Student: The target is a core-binding (CB) domain-containing protein from the Microgenomates group: MPDTQSDSVKKDFIKYLDSLGLSPRSHKNYRSDLGYFLSWTILRIRSFGAYVESLTEVVPFLNKDLGREFKNYMTENSVPSKTINRRLSTLRHLSKFLTQSHVVDKDFAGGIENISSNYNKRPGINPVFNDFRSFLESEKVSPNTIKNYLSDIRHFLAWLENDNKQTGNLTN

The starting binder is a nanobody: QLQLVESGGGLVQAGGSLRLSCTASGSTSVMGWFRQGPGKEREFVAVINLEIDSTYYVDSVKGRFTISRDNAKNTLYLQMNSLKSEDTAVYYCAAILGLSGGYDYWGKGTRVTVSS

Predicted starting complex, target first:
Amino acid sequence: MPDTQSDSVKKDFIKYLDSLGLSPRSHKNYRSDLGYFLSWTILRIRSFGAYVESLTEVVPFLNKDLGREFKNYMTENSVPSKTINRRLSTLRHLSKFLTQSHVVDKDFAGGIENISSNYNKRPGINPVFNDFRSFLESEKVSPNTIKNYLSDIRHFLAWLENDNKQTGNLTN
Amino acid sequence: QLQLVESGGGLVQAGGSLRLSCTASGSTSVMGWFRQGPGKEREFVAVINLEIDSTYYVDSVKGRFTISRDNAKNTLYLQMNSLKSEDTAVYYCAAILGLSGGYDYWGKGTRVTVSS
Repeated sequence: MPDTQSDSVKKDFIKYLDSLGLSPRSHKNYRSDLGYFLSWTILRIRSFGAYVESLTEVVPFLNKDLGREFKNYMTENSVPSKTINRRLSTLRHLSKFLTQSHVVDKDFAGGIENISSNYNKRPGINPVFNDFRSFLESEKVSPNTIKNYLSDIRHFLAWLENDNKQTGNLTN
Repeated sequence: QLQLVESGGGLVQAGGSLRLSCTASGSTSVMGWFRQGPGKEREFVAVINLEIDSTYYVDSVKGRFTISRDNAKNTLYLQMNSLKSEDTAVYYCAAILGLSGGYDYWGKGTRVTVSS
């Protein structure tokens, strides 16, 4: 319904999670993982000027490329493999829920594979992360500011504001 | 590498209609339209998720513009109705979520001029 609460899809997904009979700890983890993914995704979408604020508004942008980008972002930031894989599991639950609820026709998270525990033993340089760093350098952002932006999701929003795009508030 | 080619721009009277096209040379699933008016910053217009046919529009074009796809031709359209002088701009097609988080792909643009 277009005139319902601003994030009706998020509310319904939380009800879906409640229906799975999960432990309180598992339910808390899925909610945290959803919040992490949503915050990251909103920031990415706002970087090209679309002022989304809710999961409902994010839905048109969900695809496998976005899911792979999310996975790569976590890998580049040395998130532990167990945490990455748990967050990818949350994304797969979201995709199944959206498909079963007829919000989307296709599973956008299918084919995004878990990572092995061995990834944590190798410091990696991701060429895409270097391209992102290079963009910030071309905008004459200081080295210390770049470090803070790349290591903090809240500073990612500040970087978008420095590129003179419309600002948005990213809670939590 | 993804290539995007826009066409269909031109001169049109206020109140008129125009349809823009964008042909992609490769595979992508989220595409959109942006525009840049004279002396203005580039702004988002519309997006479509080609896998699920879900859309999102900037408020200023809701009800007047329709983004769509011809699956057989791998072509994205922007149908622009009830055109206004403020719609005068160079319109760009973009692959909004490109490879690996760094950059979007953009076409060269097509000019739309709405005369009063």

Where do they meet?

Tutor: Numbering sequentially along each chain, binder F34, V47, Y56 and I96 cover a hydrophobic patch around target F48, P60 and F61. Binder N49 hydrogen-bonds to the target backbone at P60 and L62, and binder D104 forms a salt bridge with target R44. All structures and outcomes here are computed, not measured, so real binding may differ.

Student: What does Y56N do in the first round?

Tutor: It gives a poorer predicted binder. The tyrosine lies against target V52, P60 and F61, whereas the asparagine variant has no reliable placement. A small amide probably cannot cover that nonpolar surface.

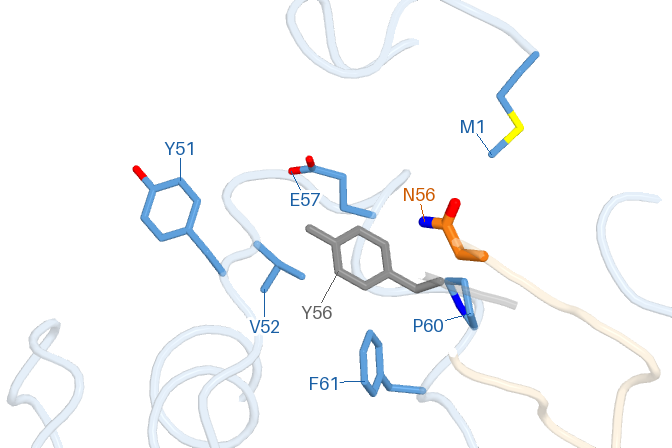
Y56N near target V52, P60 and F61, with the old side chain gray, the new one orange and target residues blue. Each close-up shows one of several predicted models, with close polar atoms joined by dashes; the discussion ignores those that don't recur across predictions.

Student: And G98S?

Tutor: Computed binding goes up, making this the incumbent. The glycine grazes target E69 and the serine only grazes D65, which explains little. However, the binder shifts, and its E51 now meets target N63 and K64, hydrogen-bonding to the K64 backbone. That may outweigh binder V30 leaving target F61.

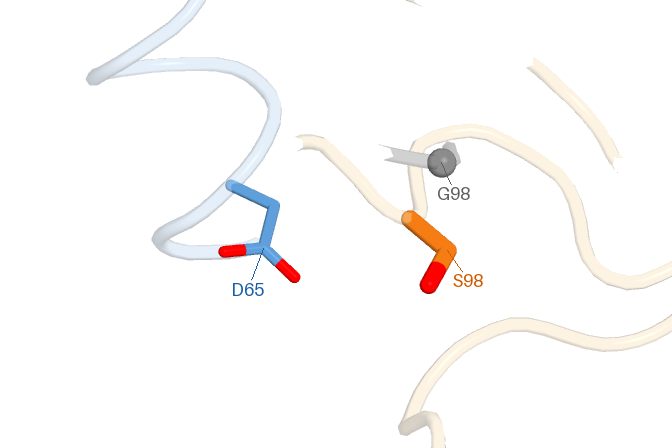
G98S beside target D65, with the old binder laid onto the new pose.

Student: What about adding I52F?

Tutor: It ranks lower. Isoleucine touches target V59, P60 and V104, while phenylalanine reaches L62, V104, K106 and F108. The binder moves and its E51 loses the contacts it had gained, so fitting the ring seems to carry a cost next door.

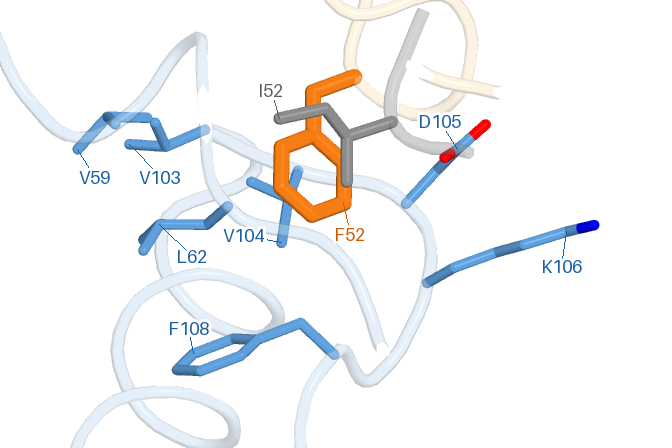
I52F among target V59, L62, V104, K106 and F108.

Student: How does S98K fare?

Tutor: It is predicted to bind far worse. The serine sits lightly against target D65, and with lysine no convincing complex forms. Although target D65 and E69 are acidic, a long cationic chain may be crowded here or repelled by target R44.

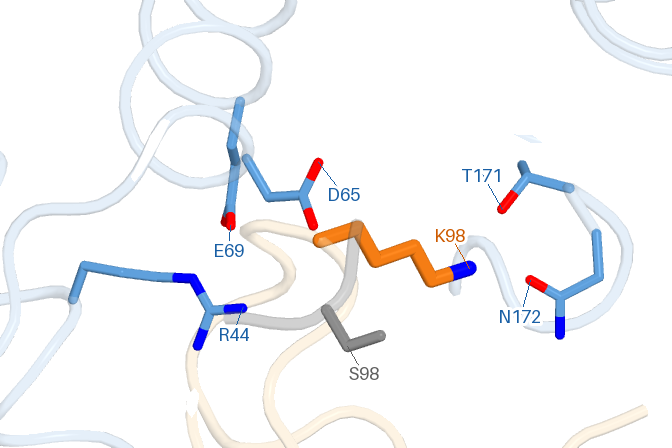
S98K laid onto the earlier pose, near target R44, D65 and E69.

Student: What happens with N49D?

Tutor: Computed binding drops sharply, and the pose becomes uncertain. Asparagine can donate hydrogen bonds to the backbone of target P60 and L62. Aspartate has nearly the same shape but cannot donate, and probably points a negative charge at carbonyl oxygens.

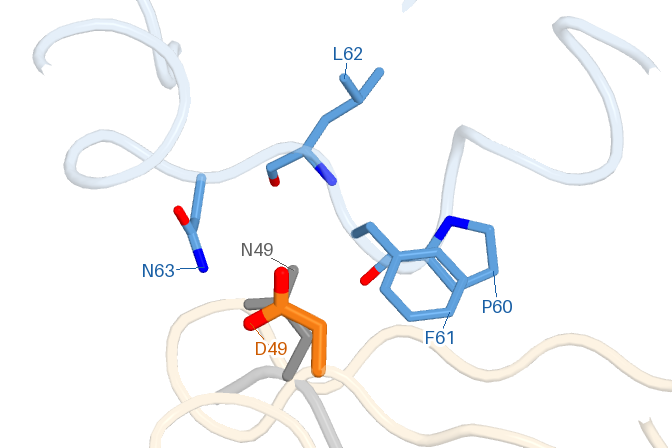
N49D beside target P60, F61, L62 and N63.

Student: And D104S?

Tutor: That substitution is computed to be unfavorable. The salt bridge to target R44 disappears, and contact with target F48 dwindles. In the shifted pose, binder L99 picks up both residues and binder S98 bonds to target E69, but binder S29 loses its bond to target N63. The gains apparently fall short of the losses.

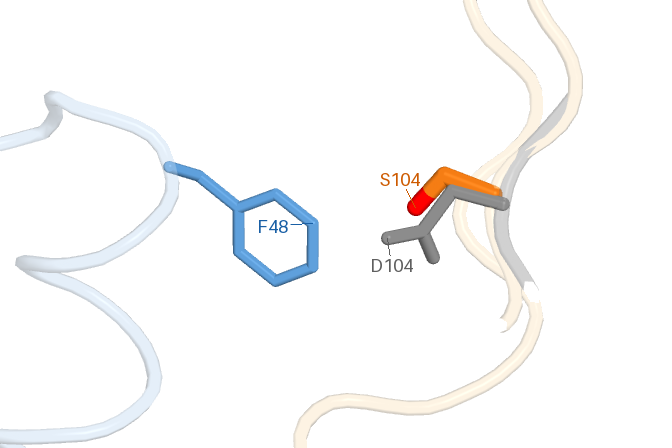
D104S beside target F48, with the old binder laid onto the new pose.

Student: What does N49F give?

Tutor: A much poorer predicted binder, with no dependable pose. Phenylalanine adds bulk and cannot bond to the backbone of target P60 and L62. Together with N49D, this suggests that the site needs a compact hydrogen-bond donor.

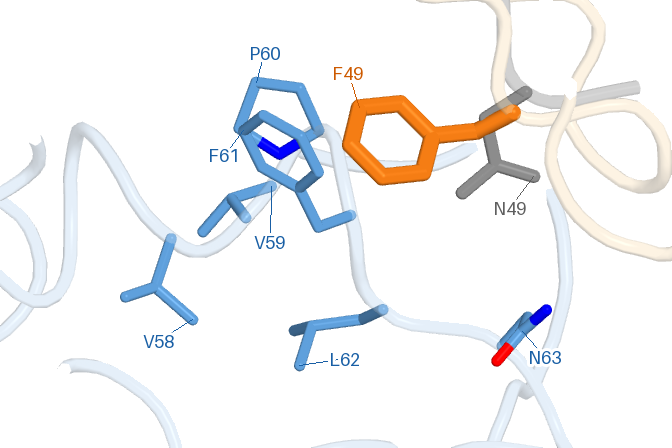
N49F laid onto the earlier pose, along target V58 through N63.

Student: How about E51S?

Tutor: It ranks far below the incumbent. Glutamate rests against target N63 and K64 and bonds to the K64 backbone, while the serine variant cannot be placed with confidence. Serine is probably too short to span that gap.

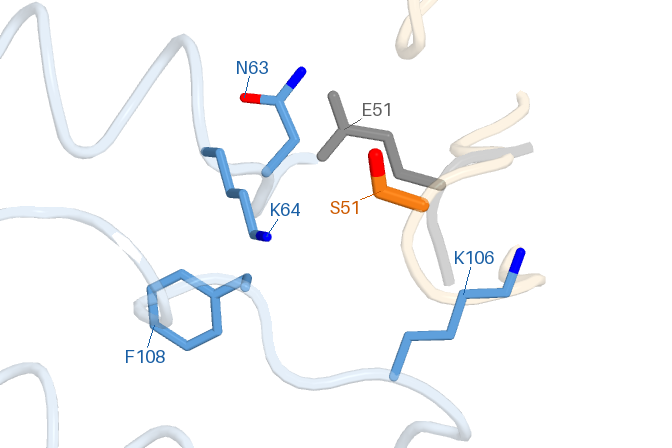
E51S near target N63, K64 and K106.

Student: What comes of L97N?

Tutor: Predicted binding is much worse. Leucine nestles against target R44, F48 and F61, and its backbone bonds to target N63. Asparagine leaves the docking uncertain, plausibly because a polar amide is costly to bury beside aromatic rings.

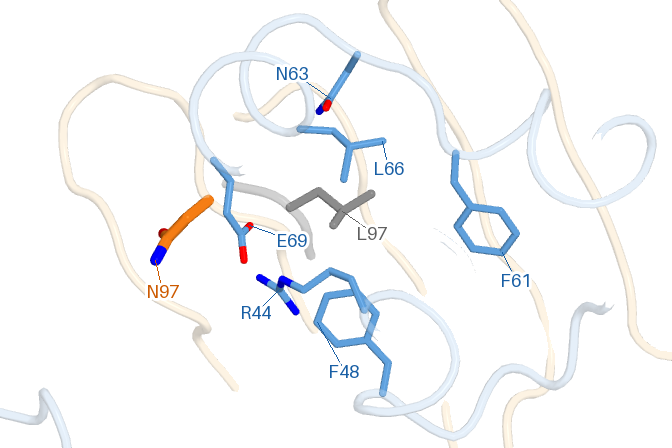
L97N laid onto the earlier pose, near target R44, F48, F61 and N63.

Student: And G101L?

Tutor: It is computed to be strongly unfavorable, with no trustworthy pose. The glycine has no lasting contact with the target, so lost contacts do not explain this. The loop may need glycine's flexibility or lack room for leucine.

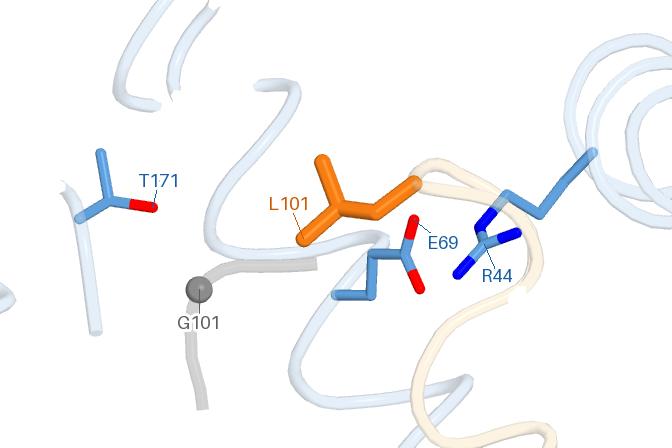
G101L laid onto the earlier pose, near target R44, E69 and T171.

Student: What does Y56F do?

Tutor: Computed binding goes down. In the incumbent, tyrosine covers target P60 and F61, whereas phenylalanine meets A50, Y51, V52, E57 and F61. The pose changes, and binder E51 loses its bond to the target K64 backbone. The hydroxyl may help set the orientation, though no hydrogen bond is evident for it.

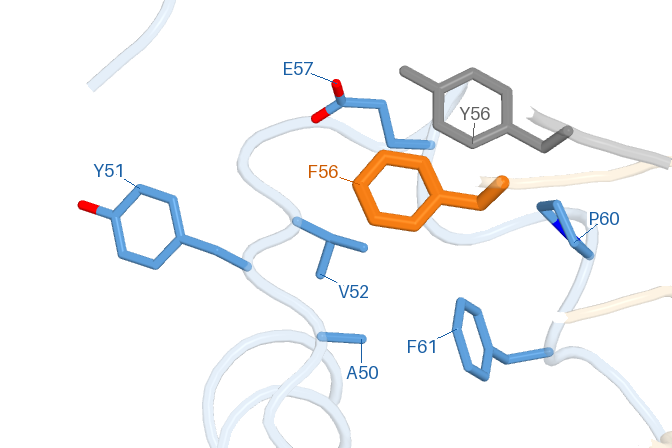
Y56F among target A50, Y51, V52, E57, P60 and F61.

Student: How does L97Q compare with the incumbent?

Tutor: It ranks far lower. Leucine's fit against target R44, F48 and F61 gives way to an uncertain complex. Two amides of different lengths now behave alike, which points to a need for hydrophobic character in this pose.

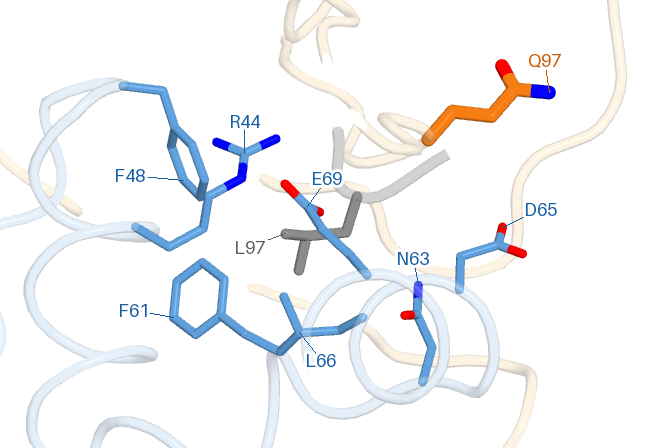
L97Q near target R44, F48, F61 and N63.

Student: What about V30L?

Tutor: It is predicted to bind better, so the incumbent becomes G98S+V30L. Valine touches target N63, while the longer leucine reaches F61, likely a better partner for a hydrocarbon. As the binder resettles, its F44 gains target G49 and its Y56 gains target A50 and V52. Some contacts go, including binder L97 with target R44.

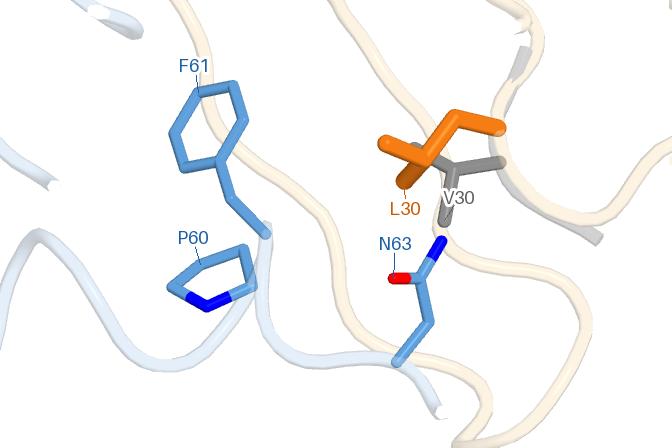
V30L beside target P60, F61 and N63.

Student: And I52F on this new background?

Tutor: It is again a poorer predicted binder. The ring keeps target V104 but trades V59 for L62 and K106. With no shift in pose this round, the likelier reading is that isoleucine simply fits this spot better.

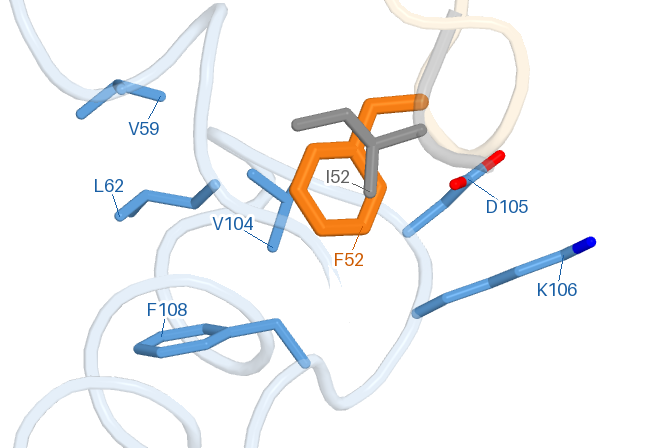
I52F among target V59, L62, V104 and K106.

Student: What is the effect of Y103F?

Tutor: The substitution is computed to be favorable and is kept. Tyrosine makes no consistent target contact, whereas phenylalanine settles against target F48. Removing the hydroxyl presumably makes the ring easier to bury. Binder I52 also gains target D105, while binder I96 leaves target F48, binder Y56 leaves target E57, and binder S98 loses a hydrogen bond to target E69.

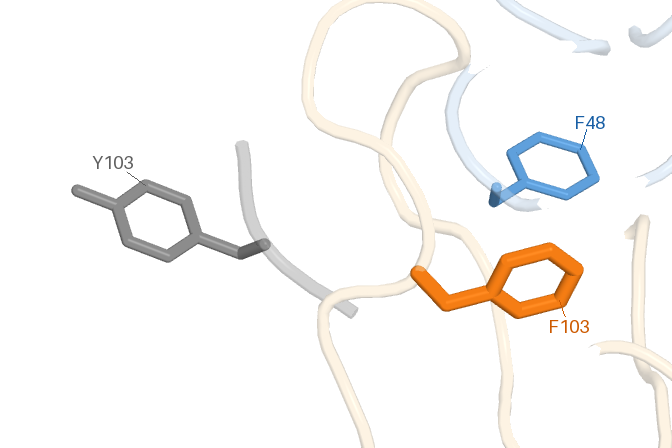
Y103F beside target F48, with the old binder laid onto the new pose.

Student: Which design ranks highest overall?

Tutor: V30L+G98S+Y103F is a far better predicted binder than the start, with moderate confidence in its modelled interface. Its sequence is: QLQLVESGGGLVQAGGSLRLSCTASGSTSLMGWFRQGPGKEREFVAVINLEIDSTYYVDSVKGRFTISRDNAKNTLYLQMNSLKSEDTAVYYCAAILSLSGGFDYWGKGTRVTVSS

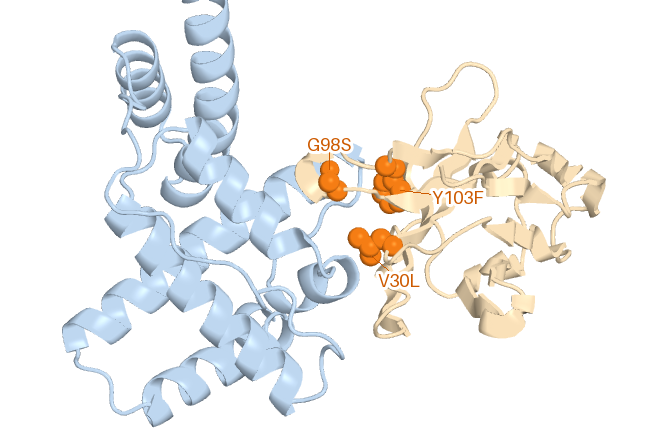
The final complex, with the target pale blue, the binder pale orange and the side chains of V30L+G98S+Y103F as orange spheres.

Student: So what does this target want from a binder?

Tutor: The predictions favor hydrophobic cover for two target rings: F48, by binder F34, F44 and F103, and F61, by binder L30, V47 and Y56. Polar anchors surround that core. Binder N49 bonds to the target backbone at P60 and L62, S29 to target N63, and S100 and the L99 backbone to target E69. Binder L99 also lies against target R44, I45 and L66.

Among the binder residues compared, the predictions prefer isoleucine at 52, tyrosine at 56, serine at 98 and glycine at 101. They also favor keeping E51, L97 and D104, although these are tested in an earlier pose and are not among the final design's main contacts. They argue against losing the donor at 49, placing amides at 56 or 97, and putting bulky side chains at 52, 98 or 101.